Side-chain changes in an antibody Fv directed at a YCII-related protein

The target was a YCII-related domain-containing protein from Boseongicola, with the sequence: MTRMISIARIDPSKKREDWIAEHDAKFGQYATIAGAFAHPEDKNQIAVVMNVTDLDGLRAASRSADGDTFMRERGFIEQLDYFLEA

The starting Fv, numbered sequentially along each chain, was: VH: QVQLQQPGAELVKPGASVKLSCKASGYTFTDYRMHWVKQRPGRGLEWIGRIRTYDGNTKYNEKFKSKATLTVDKPSSTAYMQLSSLTSEDSAVYYCARNLGPIMAGVGYWGQGTTLTVSS VL: QAVVTQESALTTSPGETVTLTCRSSTGVDLRLIDVNWVQEKPDHLFTGLIGGTSNRIPGVPARFSGSLIGDKAALTITGAQTEDEAIYFCALSSFRRWVFGGGTKLTVL

Co-folded model of the target and the binder:
Amino acid sequence: MTRMISIARIDPSKKREDWIAEHDAKFGQYATIAGAFAHPEDKNQIAVVMNVTDLDGLRAASRSADGDTFMRERGFIEQLDYFLEA
Amino acid sequence: QVQLQQPGAELVKPGASVKLSCKASGYTFTDYRMHWVKQRPGRGLEWIGRIRTYDGNTKYNEKFKSKATLTVDKPSSTAYMQLSSLTSEDSAVYYCARNLGPIMAGVGYWGQGTTLTVSS
Amino acid sequence: QAVVTQESALTTSPGETVTLTCRSSTGVDLRLIDVNWVQEKPDHLFTGLIGGTSNRIPGVPARFSGSLIGDKAALTITGAQTEDEAIYFCALSSFRRWVFGGGTKLTVL
């Protein structure tokens, strides 16, 4: 298991109240969300900490047509950067 | 179903500017990024840059930062690339290409390309 | 500055399995970037095959697959067909930039 920080541009109007639980139901076999952080000035930016157990699986699932649709419907516009635990 | 329509050819004089168009159809234009790629005859492909159609944010290959300007017109679902101060080195085929999704950086759908000839 | 290296040419026969490879001169960890594969057929006809290293683009035949093998990215054509004769480019893509390989000319006899 390793930690990952993902930084993304989002549409907050599409964010669902249970979005962490939905993420973990969808992708949880590969990674679970450990925390989320708001940008202090840009409401269209979020940082998420994940516990990753299968990075290759996470990458494949998130890049699939089904994973793409899941994220777009929930306001995920673009991944801006990510970092892995050193 | 996803289609990116580009003019087939453009002929321009050295020192001029040109604005190449890429009209998208078959998908929601603002959901994806548009990339531009240069191919010279008998040579490889060079990435010029990309534009996020949602808000107009751009990233450029440093080599092209002073040469290319990327824009979009959302109502017409059209991406543009302007090339300035044209020289013979700018003669090439230019493609627009759409990315695959929010995370996936790669491009899957390509226009047919515009052949730009810079000649006196 | 990074150079992306591909085989310049490969020859295969209908029904055979062929693997094309792609690697970076900088030794970047390919697990951390996206590798794309595109096919160029005559008259500059580009078709995307694989995105995100292993994700087949909708409509692409199942005989095309993408993977990582050691320090290289690979495009495997399982049961090559005569219409697969083309030039295949890989691209290493990240948030900030893209670098294309020089392309592999695949001949199918």

All structures and changes in binding described here were predicted by computation, and none was measured.

For this binder, L:N55->H was predicted to be binding-neutral. (H: and L: mark the binder's heavy and light chains; target residues carry no prefix.) The asparagine, in CDR-L2, had packed against R63, whereas histidine only grazed R63 and S64. That packing appeared to matter little, and the starting Fv remained the parent sequence, the best design so far.

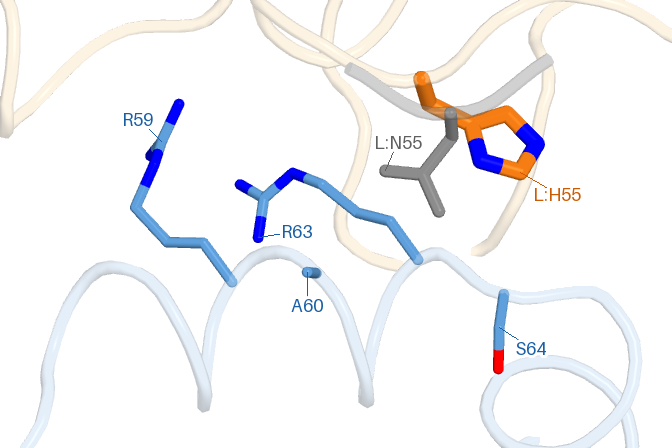
L:N55->H beside R59, A60, R63 and S64, with the old side chain in gray, the new in orange and target residues in blue. Dashes in these pictures mark polar contacts in a single prediction; a bond that most other predictions lack is treated as absent in the text.

Judged against the parent sequence, H:R33->K/L:D34->G was predicted to confer greatly diminished binding and was dropped. H:R33, in CDR-H1, had formed a salt bridge with E78, and L:D34, in CDR-L1, had paired with both R59 and R63. Lysine keeps its charge while glycine removes one, but the variant could not be placed reliably on the target, and neither change could be blamed alone.

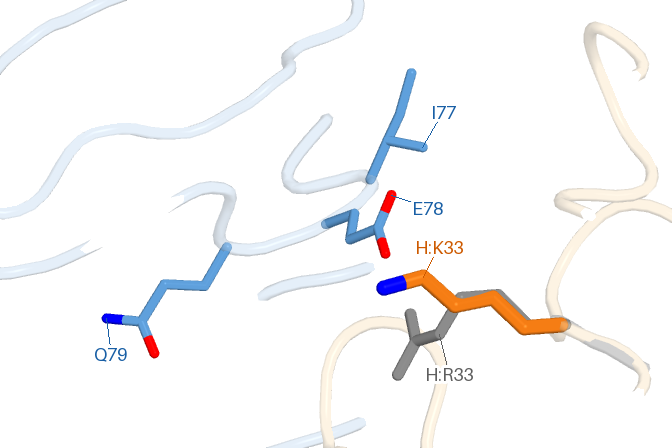
H:R33->K near I77, E78 and Q79, with the variant overlaid on the earlier pose.

The L:D34->R variant was expected to bind far less avidly than the parent sequence and was discarded. Again no dependable pose emerged. A positive side chain had replaced the carboxylate serving two helical arginines, R59 and R63, presumably turning attraction into repulsion.

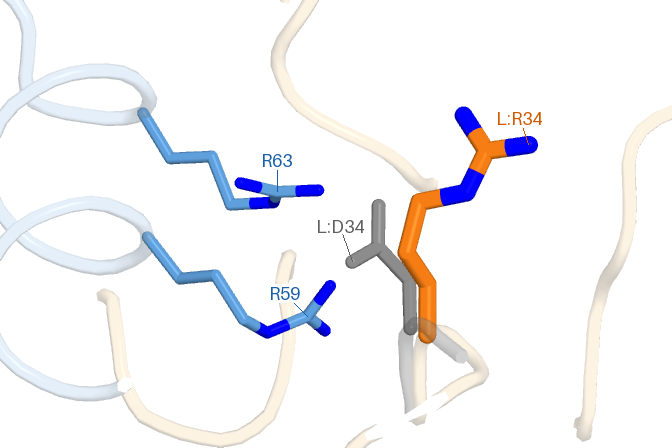
L:D34->R near R59 and R63, with the variant overlaid on the earlier pose.

For this binder, H:I103->D/L:D34->N was predicted to hinder binding severely and was not kept. H:I103, in CDR-H3, had rested on R63, M71, F76 and Q79. Aspartate would bring a charge to this partly nonpolar patch, while asparagine would remove the charge facing R59 and R63. Either could have been costly, and the pose was too uncertain to show new contacts.

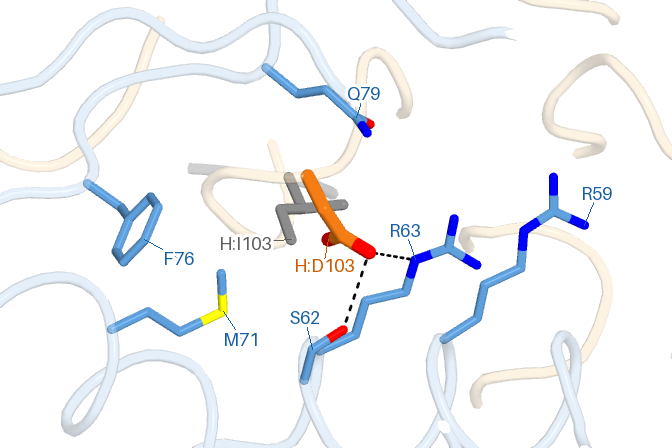
H:I103->D with R59, S62, R63, M71, F76 and Q79.

Judged against the parent sequence, L:I57->V/L:W98->T was predicted to confer greatly improved binding, and this design became the new parent. Neither position, in CDR-L2 and CDR-L3 respectively, touched the target steadily before or after, so direct contacts did not explain the gain.

The heavy chain's contacts shifted instead. H:T30 gained a backbone hydrogen bond to R9, and H:D31 paired with R9 and packed on I77. H:R52 no longer lay close to the like-charged R9, while E78 lost its salt bridge with H:R50 and its packing with H:R33. The smaller side chains may have let the loops settle differently.

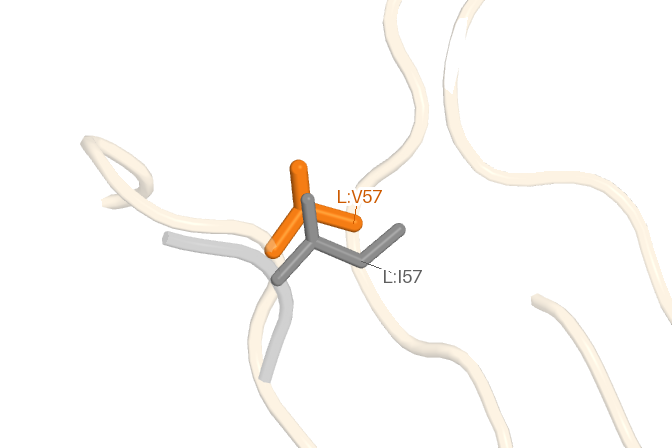
L:I57->V, with the old binder overlaid on the new pose and no target residue near enough to draw.

The H:P102->V/L:F95->I variant was expected to bind more avidly than the parent sequence and replaced it. In CDR-H3, proline had packed on F76 and E78 and shared a main-chain hydrogen bond with Q79. Valine kept these, added packing on M71, R72 and I77, and made a backbone hydrogen bond to D68. In CDR-L3, isoleucine lay on L80 and D81, where phenylalanine had covered Q79, D81 and Y82. Elsewhere H:Y32 gained contact with R72, and H:I103 lost S62 and F76. The branched valine plausibly filled its site better, although its effect was not isolated.

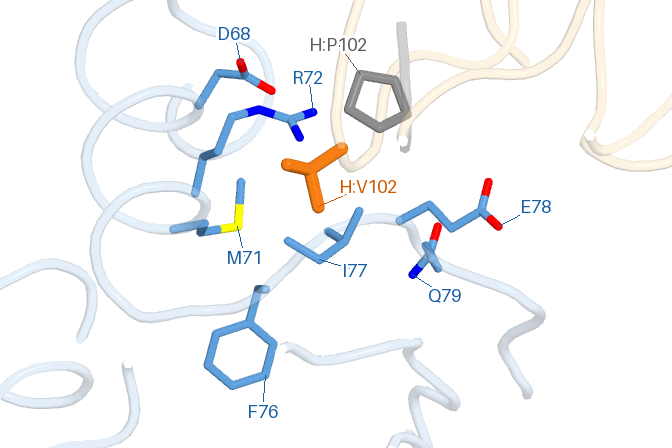
H:P102->V among D68, M71, R72, F76, I77, E78 and Q79.

For this binder, L:R31->Y was predicted to hinder binding and was rejected. This CDR-L1 position kept its backbone hydrogen bond to R59, and the ring added packing on D56. The contacts offered no clear reason for the decline.

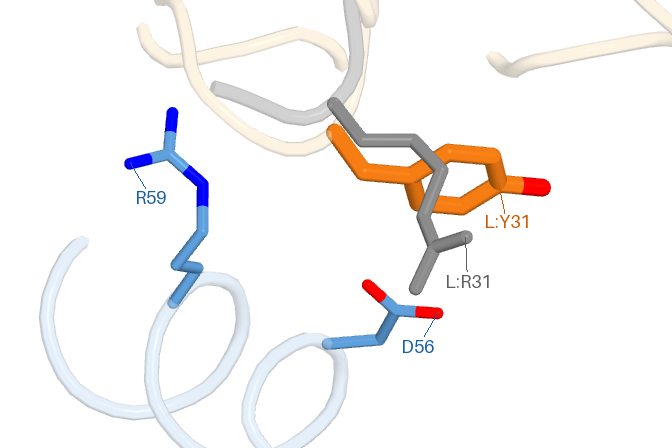
L:R31->Y beside D56 and R59.

Judged against the parent sequence, H:I103->F/L:I95->F conferred no change in predicted binding, so both isoleucines stayed. H:F103 kept R63, M71 and Q79, adding S62 and a backbone hydrogen bond to R63. The restored L:F95 extended its packing to Q79 and Y82, but H:V102 lost M71. Together the rings touched more of the target to no net benefit.

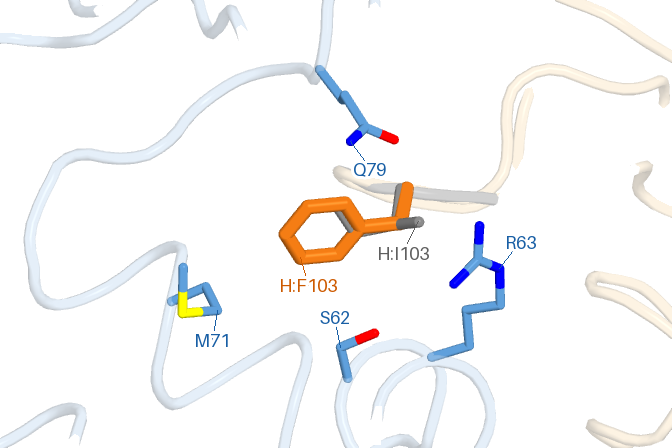
H:I103->F with S62, R63, M71 and Q79.

The L:D34->N/L:G52->A variant was expected to bind far less avidly than the parent sequence and was set aside. Asparagine made a hydrogen bond to R63 in place of the two salt bridges, while alanine, in CDR-L2, packed on R63, which glycine had scarcely reached. The missing charge was the likelier cause, though crowding by the added methyl could not be excluded.

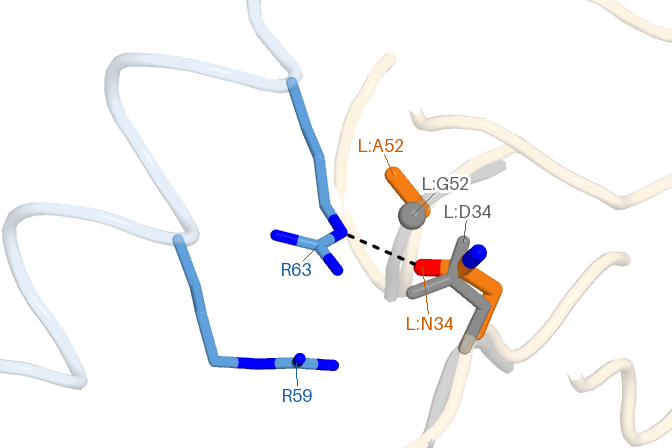
L:D34->N/L:G52->A beside R59 and R63.

For this binder, H:I103->Q was predicted to be binding-neutral and was not adopted. Glutamine preserved the packing on R63, M71 and Q79, and added a hydrogen bond to S62 and a backbone one to R63. Its methylene groups probably stood in for isoleucine, with the new bonds merely repaying the cost of taking an amide out of water.

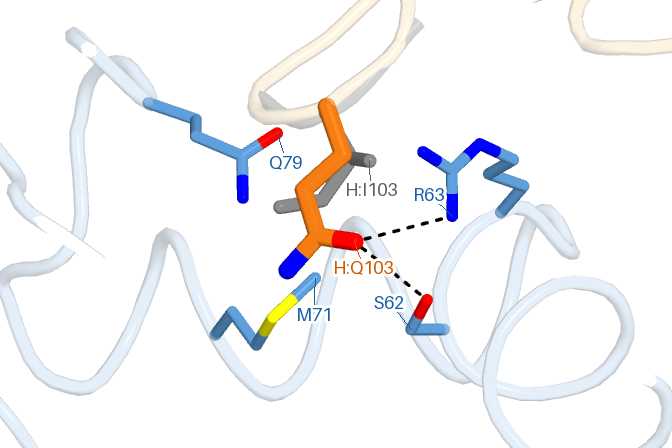
H:I103->Q with S62, R63, M71 and Q79.

Judged against the parent sequence, H:D31->N/L:L32->E was predicted to confer diminished binding and was dropped. In CDR-H1, asparagine still packed on I77 but lost the salt bridge with R72. In CDR-L1, glutamate kept the backbone hydrogen bond to Y82 and packed on L84. The lost ion pair, a carboxylate against leucine, or both could have been responsible.

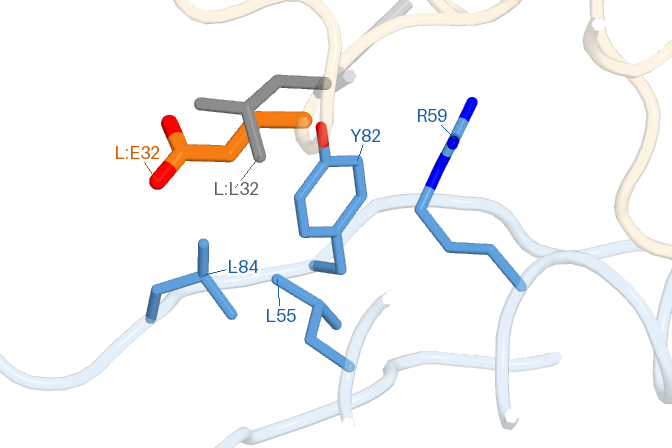
L:L32->E near L55, R59, Y82 and L84.

The H:G101->L/L:N55->D variant was expected to bind about as well as the parent sequence, which was retained. In CDR-H3, glycine had only brushed D68 and R72, whereas leucine packed on R63, S64 and D68. Aspartate gave up the asparagine's packing on R63 and its hydrogen bond to that residue's backbone. Contacts around CDR-H1 also rearranged, and gains and losses may have cancelled.

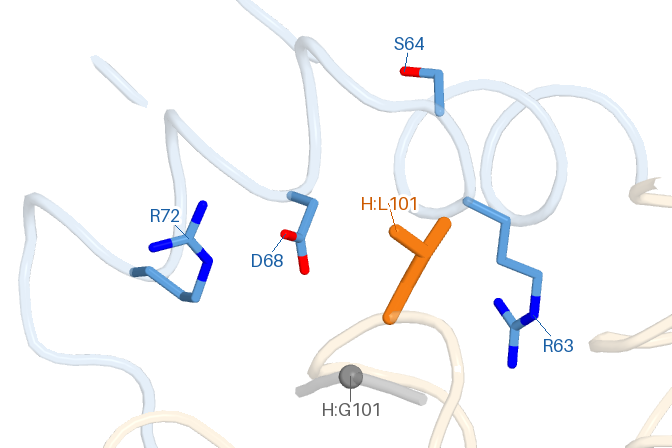
H:G101->L with R63, S64, D68 and R72.

For this binder, H:M104->Q/L:R31->E was predicted to be binding-neutral and was not carried forward. Glutamine, in CDR-H3, packed on R63 as methionine had and added a hydrogen bond to its backbone. Glutamate exchanged a backbone hydrogen bond to R59 for a salt bridge. L:I33 gained packing on R59, but hydrogen bonds from L:I33 to R59, L:L32 to Y82 and H:Y32 to R72 disappeared, perhaps offsetting the new ion pair.

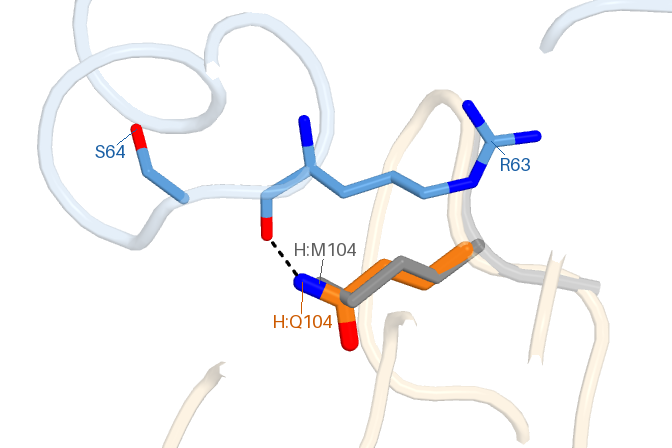
H:M104->Q beside R63 and S64.

Judged against the parent sequence, H:G101->R was predicted to confer improved binding, and this design became the parent. Where glycine had made almost no contact, arginine lay along S64, A65 and D68 and hydrogen-bonded to the backbone of R63. H:Y32 gained a hydrogen bond to D68, H:R33 gained one to the backbone of I77, and H:D31 moved its packing from I77 to R72. H:T30 lost R9, and H:R52 lost L80. The same shifts had accompanied the design containing leucine here, suggesting that the advantage lay in arginine's own reach and polar tip.

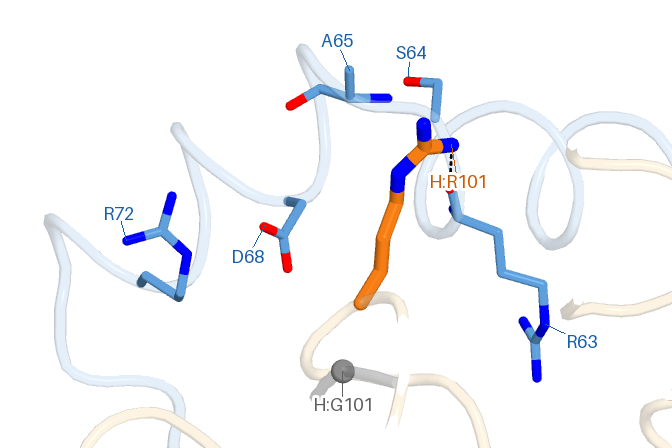
H:G101->R with R63, S64, A65, D68 and R72.

The H:M104->E variant was expected to bind about as well as the parent sequence, and methionine stayed. Glutamate lost the packing on R63 and found no steady partner despite the opposite charge nearby. This position apparently contributed little.

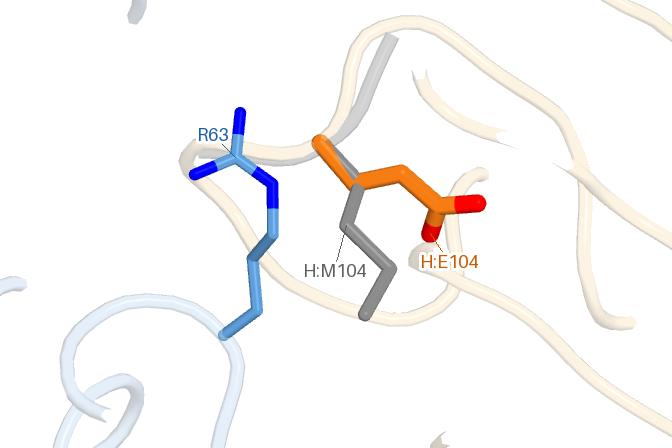
H:M104->E near R63.

For this binder, H:I103->L/L:D34->Y was predicted to hinder binding severely and was discarded. Leucine kept the isoleucine's contacts with S62, R63, M71 and F76 and added a backbone hydrogen bond to R63, while H:V102 lost its packing on D68. Tyrosine packed on R59 and R63 and hydrogen-bonded to R63, but both salt bridges were gone, which was the more plausible source of the loss.

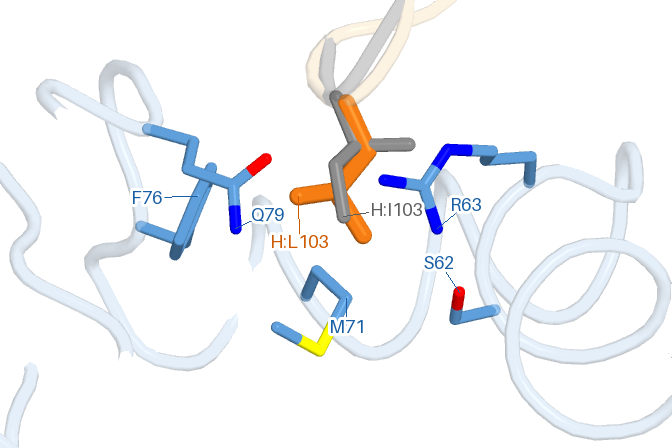
H:I103->L with S62, R63, M71, F76 and Q79.

The best design overall carried H:G101->R/H:P102->V/L:I57->V/L:F95->I/L:W98->T. It had a confidently modelled interface and was predicted to bind far better than the starting Fv. Its sequence was: VH: QVQLQQPGAELVKPGASVKLSCKASGYTFTDYRMHWVKQRPGRGLEWIGRIRTYDGNTKYNEKFKSKATLTVDKPSSTAYMQLSSLTSEDSAVYYCARNLRVIMAGVGYWGQGTTLTVSS VL: QAVVTQESALTTSPGETVTLTCRSSTGVDLRLIDVNWVQEKPDHLFTGLIGGTSNRVPGVPARFSGSLIGDKAALTITGAQTEDEAIYFCALSSIRRTVFGGGTKLTVL

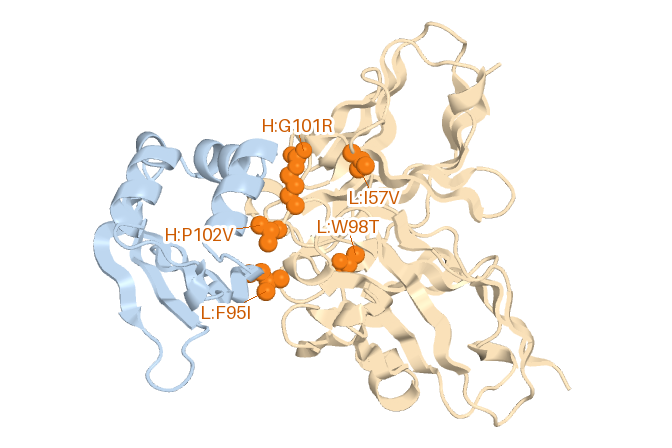
The whole final complex, with the target in pale blue, the binder in pale orange and side chains differing from the start as orange spheres.

Against this target, the predictions most consistently favored a carboxylate at L:D34, facing R59 and R63. Every design that replaced it fared far worse, although only the arginine change was tested alone. The final model also paired H:D31 with R72, H:D55 with R9, L:R96 with D81, and H:R33, H:R50 and H:R52 with E78, most of these never having been varied.

In CDR-H3, the predictions favored arginine at H:101 along S64 to D68, valine at H:102 against R72, F76 and I77, and an uncharged side chain able to pack on R63 and M71 at H:103. Valine had arrived together with L:I95, which lay on L80 to Y82. The largest gain came from the smaller pair L:V57 and L:T98, outside direct contact, whereas H:104 and L:55 appeared tolerant. The changes to avoid were loss of the negative charge at L:34, tyrosine at L:31, and the combination of asparagine at H:31 with glutamate at L:32.